# Fitting a nanobody to orotidine 5'-phosphate decarboxylase

This site on bacterial orotidine 5'-phosphate decarboxylase sets oily helical surfaces beside a loop with charged side chains and polar backbone groups. How can one binder cover both, when burying a nonpolar group is generally favorable but burying a polar one without a partner is costly?

The target sequence: MLDPRDRLIVGLDLPARAAAEELVANLGDAVGIYKIGMQLTFSGGFGLVRDLTDAGKSVFLDMKLLDIPNTVAGAVEAIAATGADFTTIHAYPQAMRAAVSARGDSGLKLLGVTVLTSLDDGDLSEAGYQGDLRDLVLRRAEQAAEIGMDGLICSPKEVAAIRAAVGDALELITPGIRPAGSDAGDQKRAATPSTAIRDGADRVVVARPITRAENPRAVAEAIVEEIGTAA

The starting binder, a nanobody: QVQLQESGGGLVQAGGSLRLSCAASGRTDNIFLMGWFRQAPGTEREFVAAIFVNSRRQYYADSVKGRFTISIDKAKNTVYLQMNSLKPEDTAVYYCAAIVIEDNKELADYWGQGTQVTVSS

Structure prediction before any mutation:
Amino acid sequence: MLDPRDRLIVGLDLPARAAAEELVANLGDAVGIYKIGMQLTFSGGFGLVRDLTDAGKSVFLDMKLLDIPNTVAGAVEAIAATGADFTTIHAYPQAMRAAVSARGDSGLKLLGVTVLTSLDDGDLSEAGYQGDLRDLVLRRAEQAAEIGMDGLICSPKEVAAIRAAVGDALELITPGIRPAGSDAGDQKRAATPSTAIRDGADRVVVARPITRAENPRAVAEAIVEEIGTAA
Amino acid sequence: QVQLQESGGGLVQAGGSLRLSCAASGRTDNIFLMGWFRQAPGTEREFVAAIFVNSRRQYYADSVKGRFTISIDKAKNTVYLQMNSLKPEDTAVYYCAAIVIEDNKELADYWGQGTQVTVSS
């Protein structure tokens, strides 16, 4: 069973490595797992992965790999060598098979990204989840489990359906989580840490609610406590 | 082992367009991700756009989505940034960057020297 602290991943959606290092120092032992995305990958992010892992933190290097099998395999080997604990692969079967093979014994956990979790346009609202797209997401989730992936990135809207389809075969990690009490319009649609965990997520990713907070550590501690109550 | 050379910067009026180029030379067969960053005076360097060399999958900062397009001509080892609807706040030095997988299986990043873009009102 995951410790509540290990269920929180803090997304370092920050423009520079120095800002990320300052936040990590502020958060201290309240947070054990950090996500590094595309912005930081170029800005010394591979050195940051090593520094964080040397300091006892776990790192999710969010690369969203989509390429021909040999390139995916090479990238997965290189990512494993950084000491990262998680990375993301688009959930196409050939890419997933190449990644699993290349990961070997490294301990790197491979997370699938489906077409719905890789789209960021508002046009993909409720209408985008109807019909063939939902069936495709569930089919990709089942393929990820069969191929031997470790988990999936799941939006809050799809995590319950994916959990029902794959059982305990995959870890489910849900981004886009906001603490309760955000804007009034968001309150009806907001996915909270508690809701995500109850719907079947193993871990949640929180970025701006922590990175932009006046007291990031206090916010992170409150989220961990909320997760512990919901589990 | 990888050298990156930017070109195409200059002075342009607001609403105008520029196309930046970044030519990669040296050992280019191990480049797997390329991108553009920019830095205005007194600010930190910020991400603009990135492209995976083989799959051509693209990523953009929110501030440039819909106005900028990244592309690559793999035969020429050159990445481009098409910048449309330019605003004074786009004024910056634009840097090209590449991520490579080195022979020892480690990831490394390489940077160009930058090209100035100035957008006048």

Residues are numbered sequentially along each chain, not by an antibody scheme. All structures and outcomes here are computer predictions, unconfirmed by experiment.

## 1. K105F

Lys105, in the binder's CDR3 loop, forms a salt bridge with target Glu77. What happens when phenylalanine takes its place?

The variant is a poorer predicted binder, and the starting design stays. No reliable pose emerges, so the cause is uncertain: either losing the charge or putting an oily ring in a polar setting could contribute.

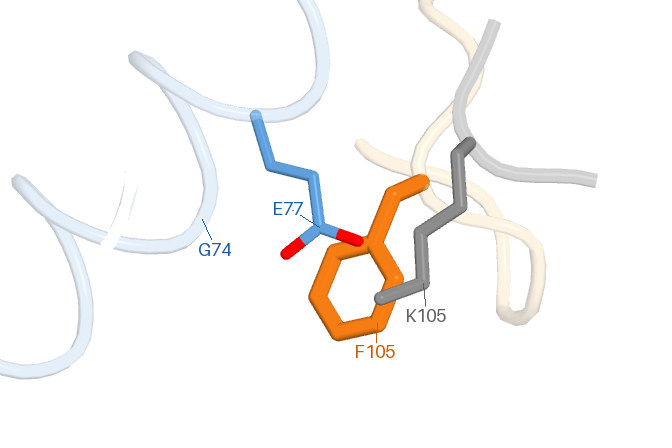
K105F near target Gly74 and Glu77, with the old side chain in gray, the new one in orange and target residues in blue. These views use one predicted model apiece and draw its polar contacts as dashes; the text follows the consensus of the predictions, so the two can differ.

## 2. S55M

The binder's Ser55, in CDR2, rests against target Leu66 and hydrogen-bonds to its backbone. How does methionine compare?

Computed binding goes down, so serine remains. The variant cannot be placed on the target with confidence. Methionine lacks the hydroxyl and may be too long for a spot so near the target's backbone.

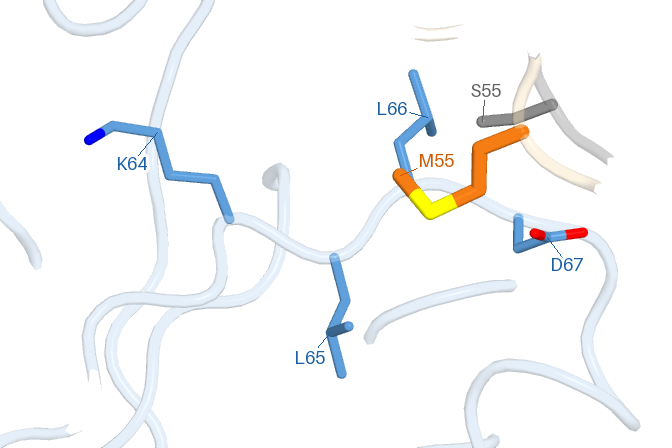
S55M laid onto the earlier design's pose, with target Lys64, Leu65, Leu66 and Asp67.

## 3. G35Y, N54D and I101L

In the binder, Gly35 of CDR1 grazes target Phe42, Asn54 of CDR2 meets target Asp67, and Ile101 of CDR3 lies against target Gly74, Ala75 and Ala78. What follows from changing all three?

The combination is predicted to bind worse and is dropped. Its pose is uncertain. Crowding by tyrosine, repulsion between aspartates and leucine's different branching are all plausible, but this step cannot separate them.

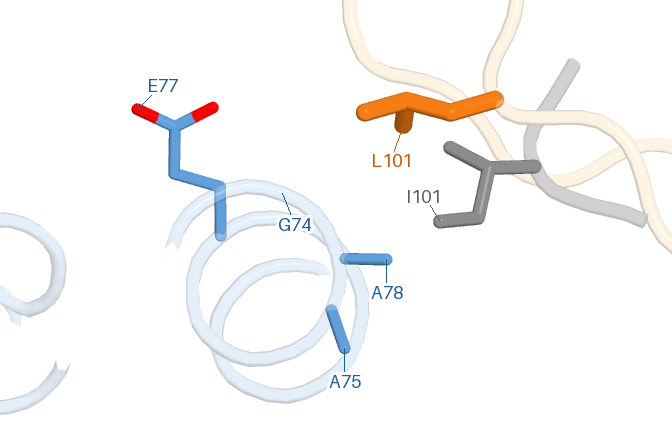
I101L with target Gly74, Ala75, Glu77 and Ala78.

## 4. E106R

Glu106, in the binder's CDR3, has no steady contact with the target. Does reversing its charge matter?

Computed binding is about the same, and glutamate is kept. Arginine finds no lasting partner either, which probably explains the indifference.

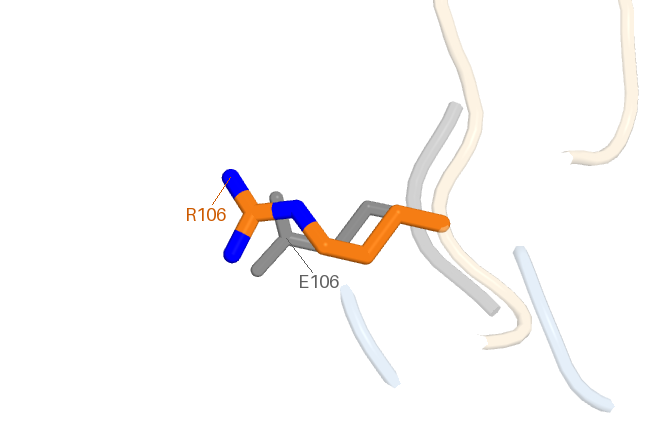
E106R, with no target residue close enough to be drawn.

## 5. N54S

The binder's Asn54 sits against target Asp67. What does a smaller polar side chain do at this CDR2 position?

The substitution is predicted to be tolerated, with no clear gain, so asparagine stays. Serine hydrogen-bonds to Asp67, apparently replacing one polar contact with another of similar worth.

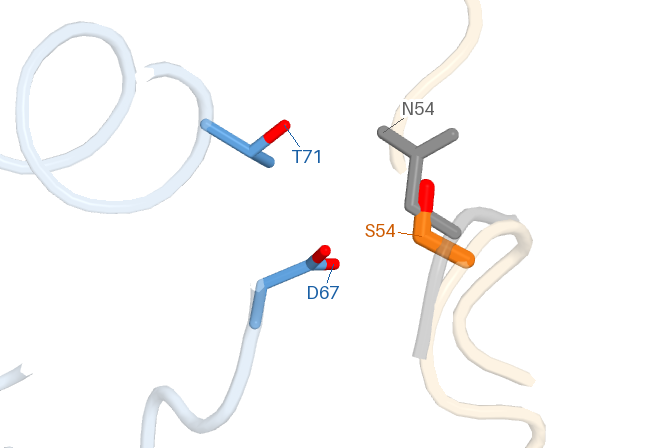
N54S with target Asp67 and Thr71.

## 6. A98K

Ala98, at the base of the binder's CDR3, only brushes target Phe42. How does lysine fare there?

It is predicted to be severely damaging and is discarded. No dependable pose is found. A long, charged side chain may have neither room nor a partner beside the target's ring, or it may disturb CDR3 itself.

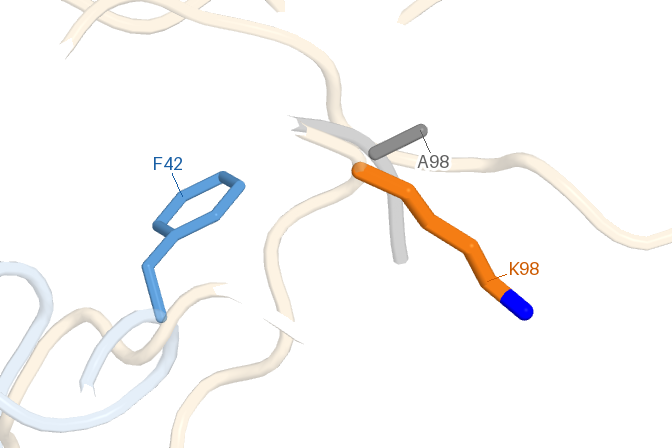
A98K laid onto the earlier design's pose, with target Phe42.

## 7. Y59E

Tyr59, in the binder's CDR2, leans on target Met38 and Lys64. What comes of exchanging its ring for an acidic side chain?

The variant is a better predicted binder and becomes the best design so far. Glu59 keeps the contact with Met38, while binder Arg57 now lies against Lys64. Glutamate may leave that arginine more room or offset nearby positive charge, although it shows no salt bridge to the target.

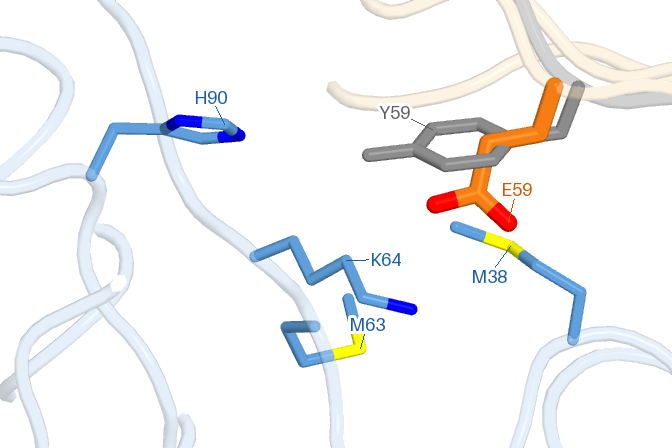
Y59E with target Met38, Met63, Lys64 and His90.

## 8. F52I

The binder's Phe52, in CDR2, touches target Met38. What if it becomes isoleucine, which is also hydrophobic?

Computed binding goes down sharply, and the substitution is rejected. With no trustworthy pose, one can only infer that a shorter, branched side chain fails to fill the space of a flat ring.

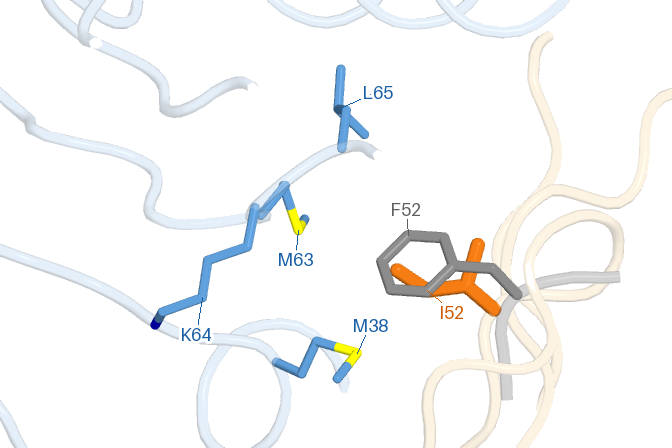
F52I with target Met38, Met63, Lys64 and Leu65.

## 9. G35T, E59Q and K105G

Binder Gly35 lightly touches target Phe42, binder Glu59 contacts target Met38, and binder Lys105 pairs with target Glu77. What is the effect of one substitution in each CDR?

Together they are expected to hurt greatly, and none is carried forward. The binding geometry is unresolved. Added bulk at 35, lost charges or a more flexible CDR3 could each contribute, so no single substitution can be blamed.

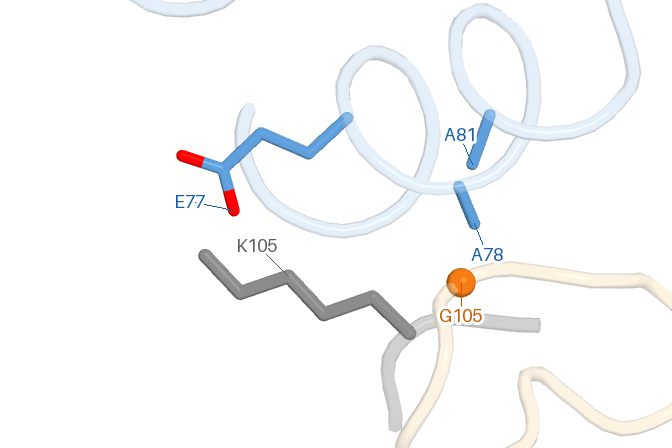
K105G laid onto the earlier design's pose, with target Glu77, Ala78 and Ala81.

## 10. F52Y, R57I and E59Y

In the binder's CDR2, Phe52 and Glu59 both touch target Met38. Binder Arg57 hydrogen-bonds to the backbone of target Met63 and Lys64, and lies against target Lys64, Leu66 and His90. What happens when these neighbors change together?

Computed binding goes up, making this the best design so far. Tyr52 hydrogen-bonds to the Met63 backbone and contacts target Lys64 and Leu65, while Ile57 rests on Leu66. The restored Tyr59 touches Met38 and Lys64 and hydrogen-bonds to the Lys64 backbone and to His90.

The tyrosines appear to take over arginine's polar work, leaving isoleucine a simple hydrophobic contact. The gain belongs to the set, and it suggests that what suits position 59 depends on its neighbors.

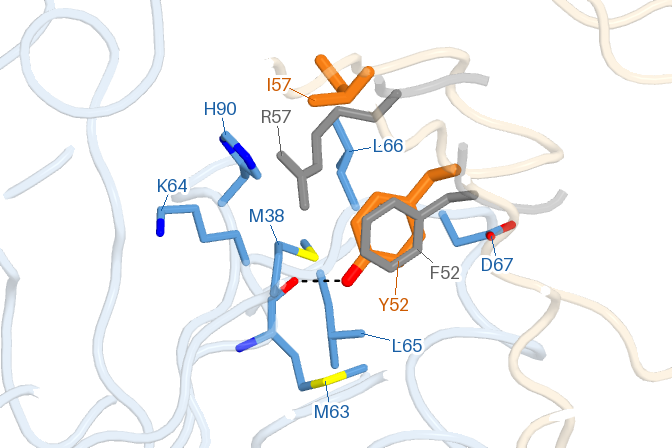
F52Y and R57I with target Met38, Met63, Lys64, Leu65, Leu66, Asp67 and His90.

## 11. I31T

Ile31, in the binder's CDR1, makes no persistent contact with the target. Does a more polar threonine change anything?

The substitution is predicted to be advantageous and joins the best design so far. Thr31 has no steady contact either, but neighboring Phe32 now reaches target Thr71, perhaps because CDR1 settles differently. Binder Lys105 loses its salt bridge to target Glu77, so that pairing seems dispensable here.

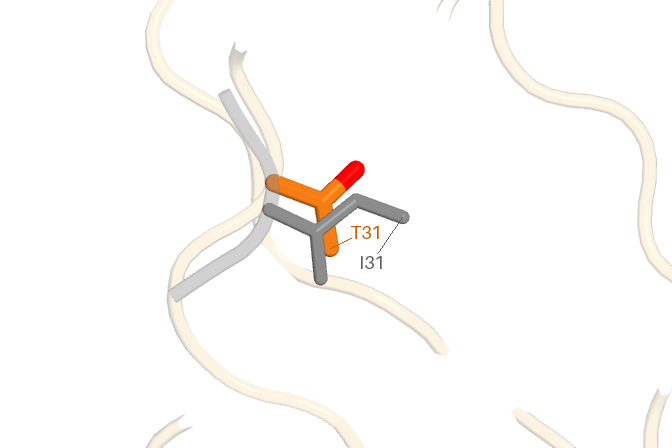
I31T, with no target residue near enough to appear.

## 12. F32I

The binder's Phe32, in CDR1, nestles against target Met63, Thr71 and Ala75. How does isoleucine compare in this spot?

The variant is predicted to bind worse, so phenylalanine stays. Ile32 only skims those residues, probably because it lacks the ring's reach. A contact gained between binder Ile99 and target Thr41 does not make up the difference.

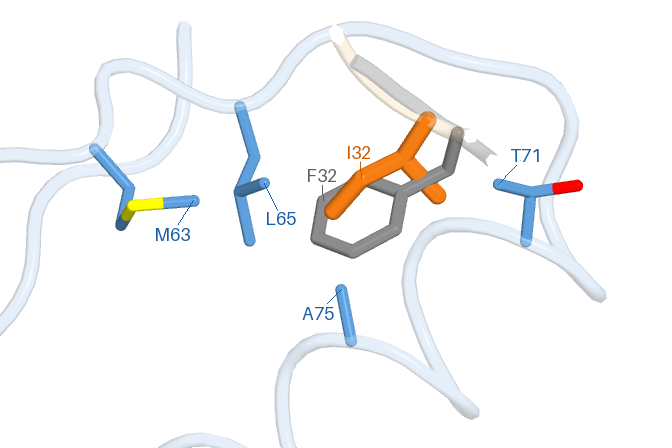
F32I with target Met63, Leu65, Thr71 and Ala75.

## 13. R56D

Arg56, in the binder's CDR2, lies between two contacting residues but has no steady target partner. What does aspartate do there?

Predicted binding is essentially unchanged, and arginine is retained. Aspartate also makes no lasting contact, suggesting that this side chain points away from the interface.

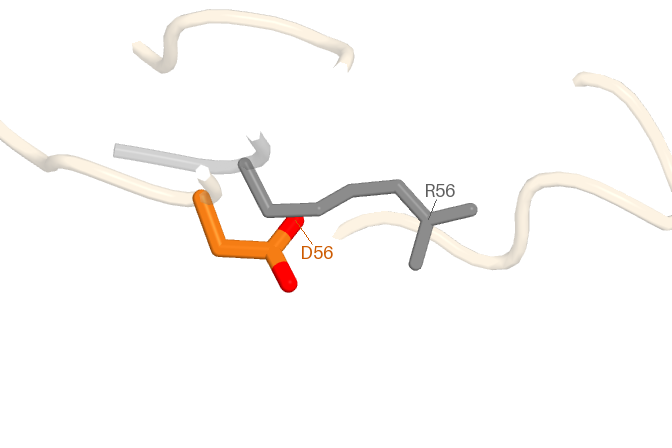
R56D, with no target residue within drawing range.

## 14. I101L

The binder's Ile101, in CDR3, now covers Gly74 and Ala75 on a target helix. What happens when its isomer leucine is introduced alone?

The variant is a far poorer predicted binder and is set aside. Leu101 keeps only the Gly74 contact. Binder Phe32 loses target Thr71 and Ala75, and binder Tyr59 loses its hydrogen bond to the target's Lys64 backbone, although binder Lys105 pairs with target Glu77 again.

Isoleucine branches nearer the backbone, which may suit this flat stretch of helix. Moving the branch seems to unsettle the other CDRs too.

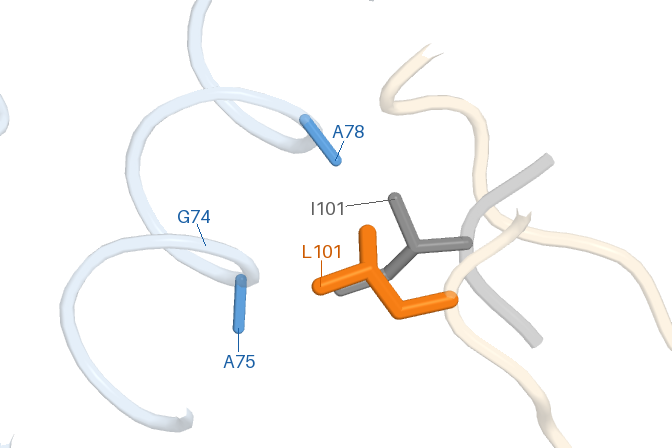
I101L with target Gly74, Ala75 and Ala78.

## The final design

The overall best is the design from step 11, a far better predicted binder than the start. It carries I31T, F52Y and R57I, with position 59 back at its original tyrosine.

Its sequence: QVQLQESGGGLVQAGGSLRLSCAASGRTDNTFLMGWFRQAPGTEREFVAAIYVNSRIQYYADSVKGRFTISIDKAKNTVYLQMNSLKPEDTAVYYCAAIVIEDNKELADYWGQGTQVTVSS

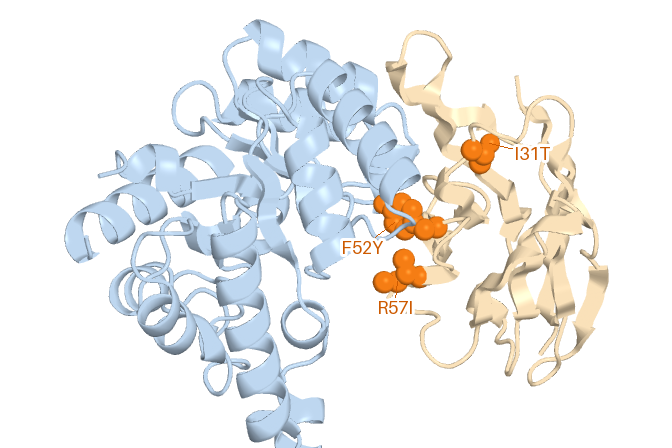
The whole final complex, with the target in pale blue, the binder in pale orange and the side chains that differ from the start as orange spheres.

## What this target wants from a binder

The predictions favor closely fitted hydrophobic side chains over the target's helices. The clearest cases are an aromatic ring at binder position 32 and isoleucine at 101, both meeting target Ala75. Binder Leu33, Phe37, Ala97, Ile99 and Trp111 surround target Phe42, binder Phe47 covers target Met38 and Gln39, and binder Leu107 meets target Phe46, Ala78 and Ile79, though no step varies these positions.

Along the target loop from Met63 to Asp67, the favored binder combines close contact with hydrogen bonds: tyrosines at 52 and 59 together with isoleucine at 57, serine at 55, and asparagine or serine at 54. Away from direct contact, threonine is preferred to isoleucine at 31, and charge reversal at 56 or 106 makes little difference.

The predictions argue against isoleucine in place of the binder's rings at 32 and 52, and against methionine at 55, lysine at 98, leucine at 101 and phenylalanine at 105. Larger residues at 35 are suspect, but appear only in combinations. At the hydrophobic positions tested, computed binding depends on a side chain's shape as well as its oiliness.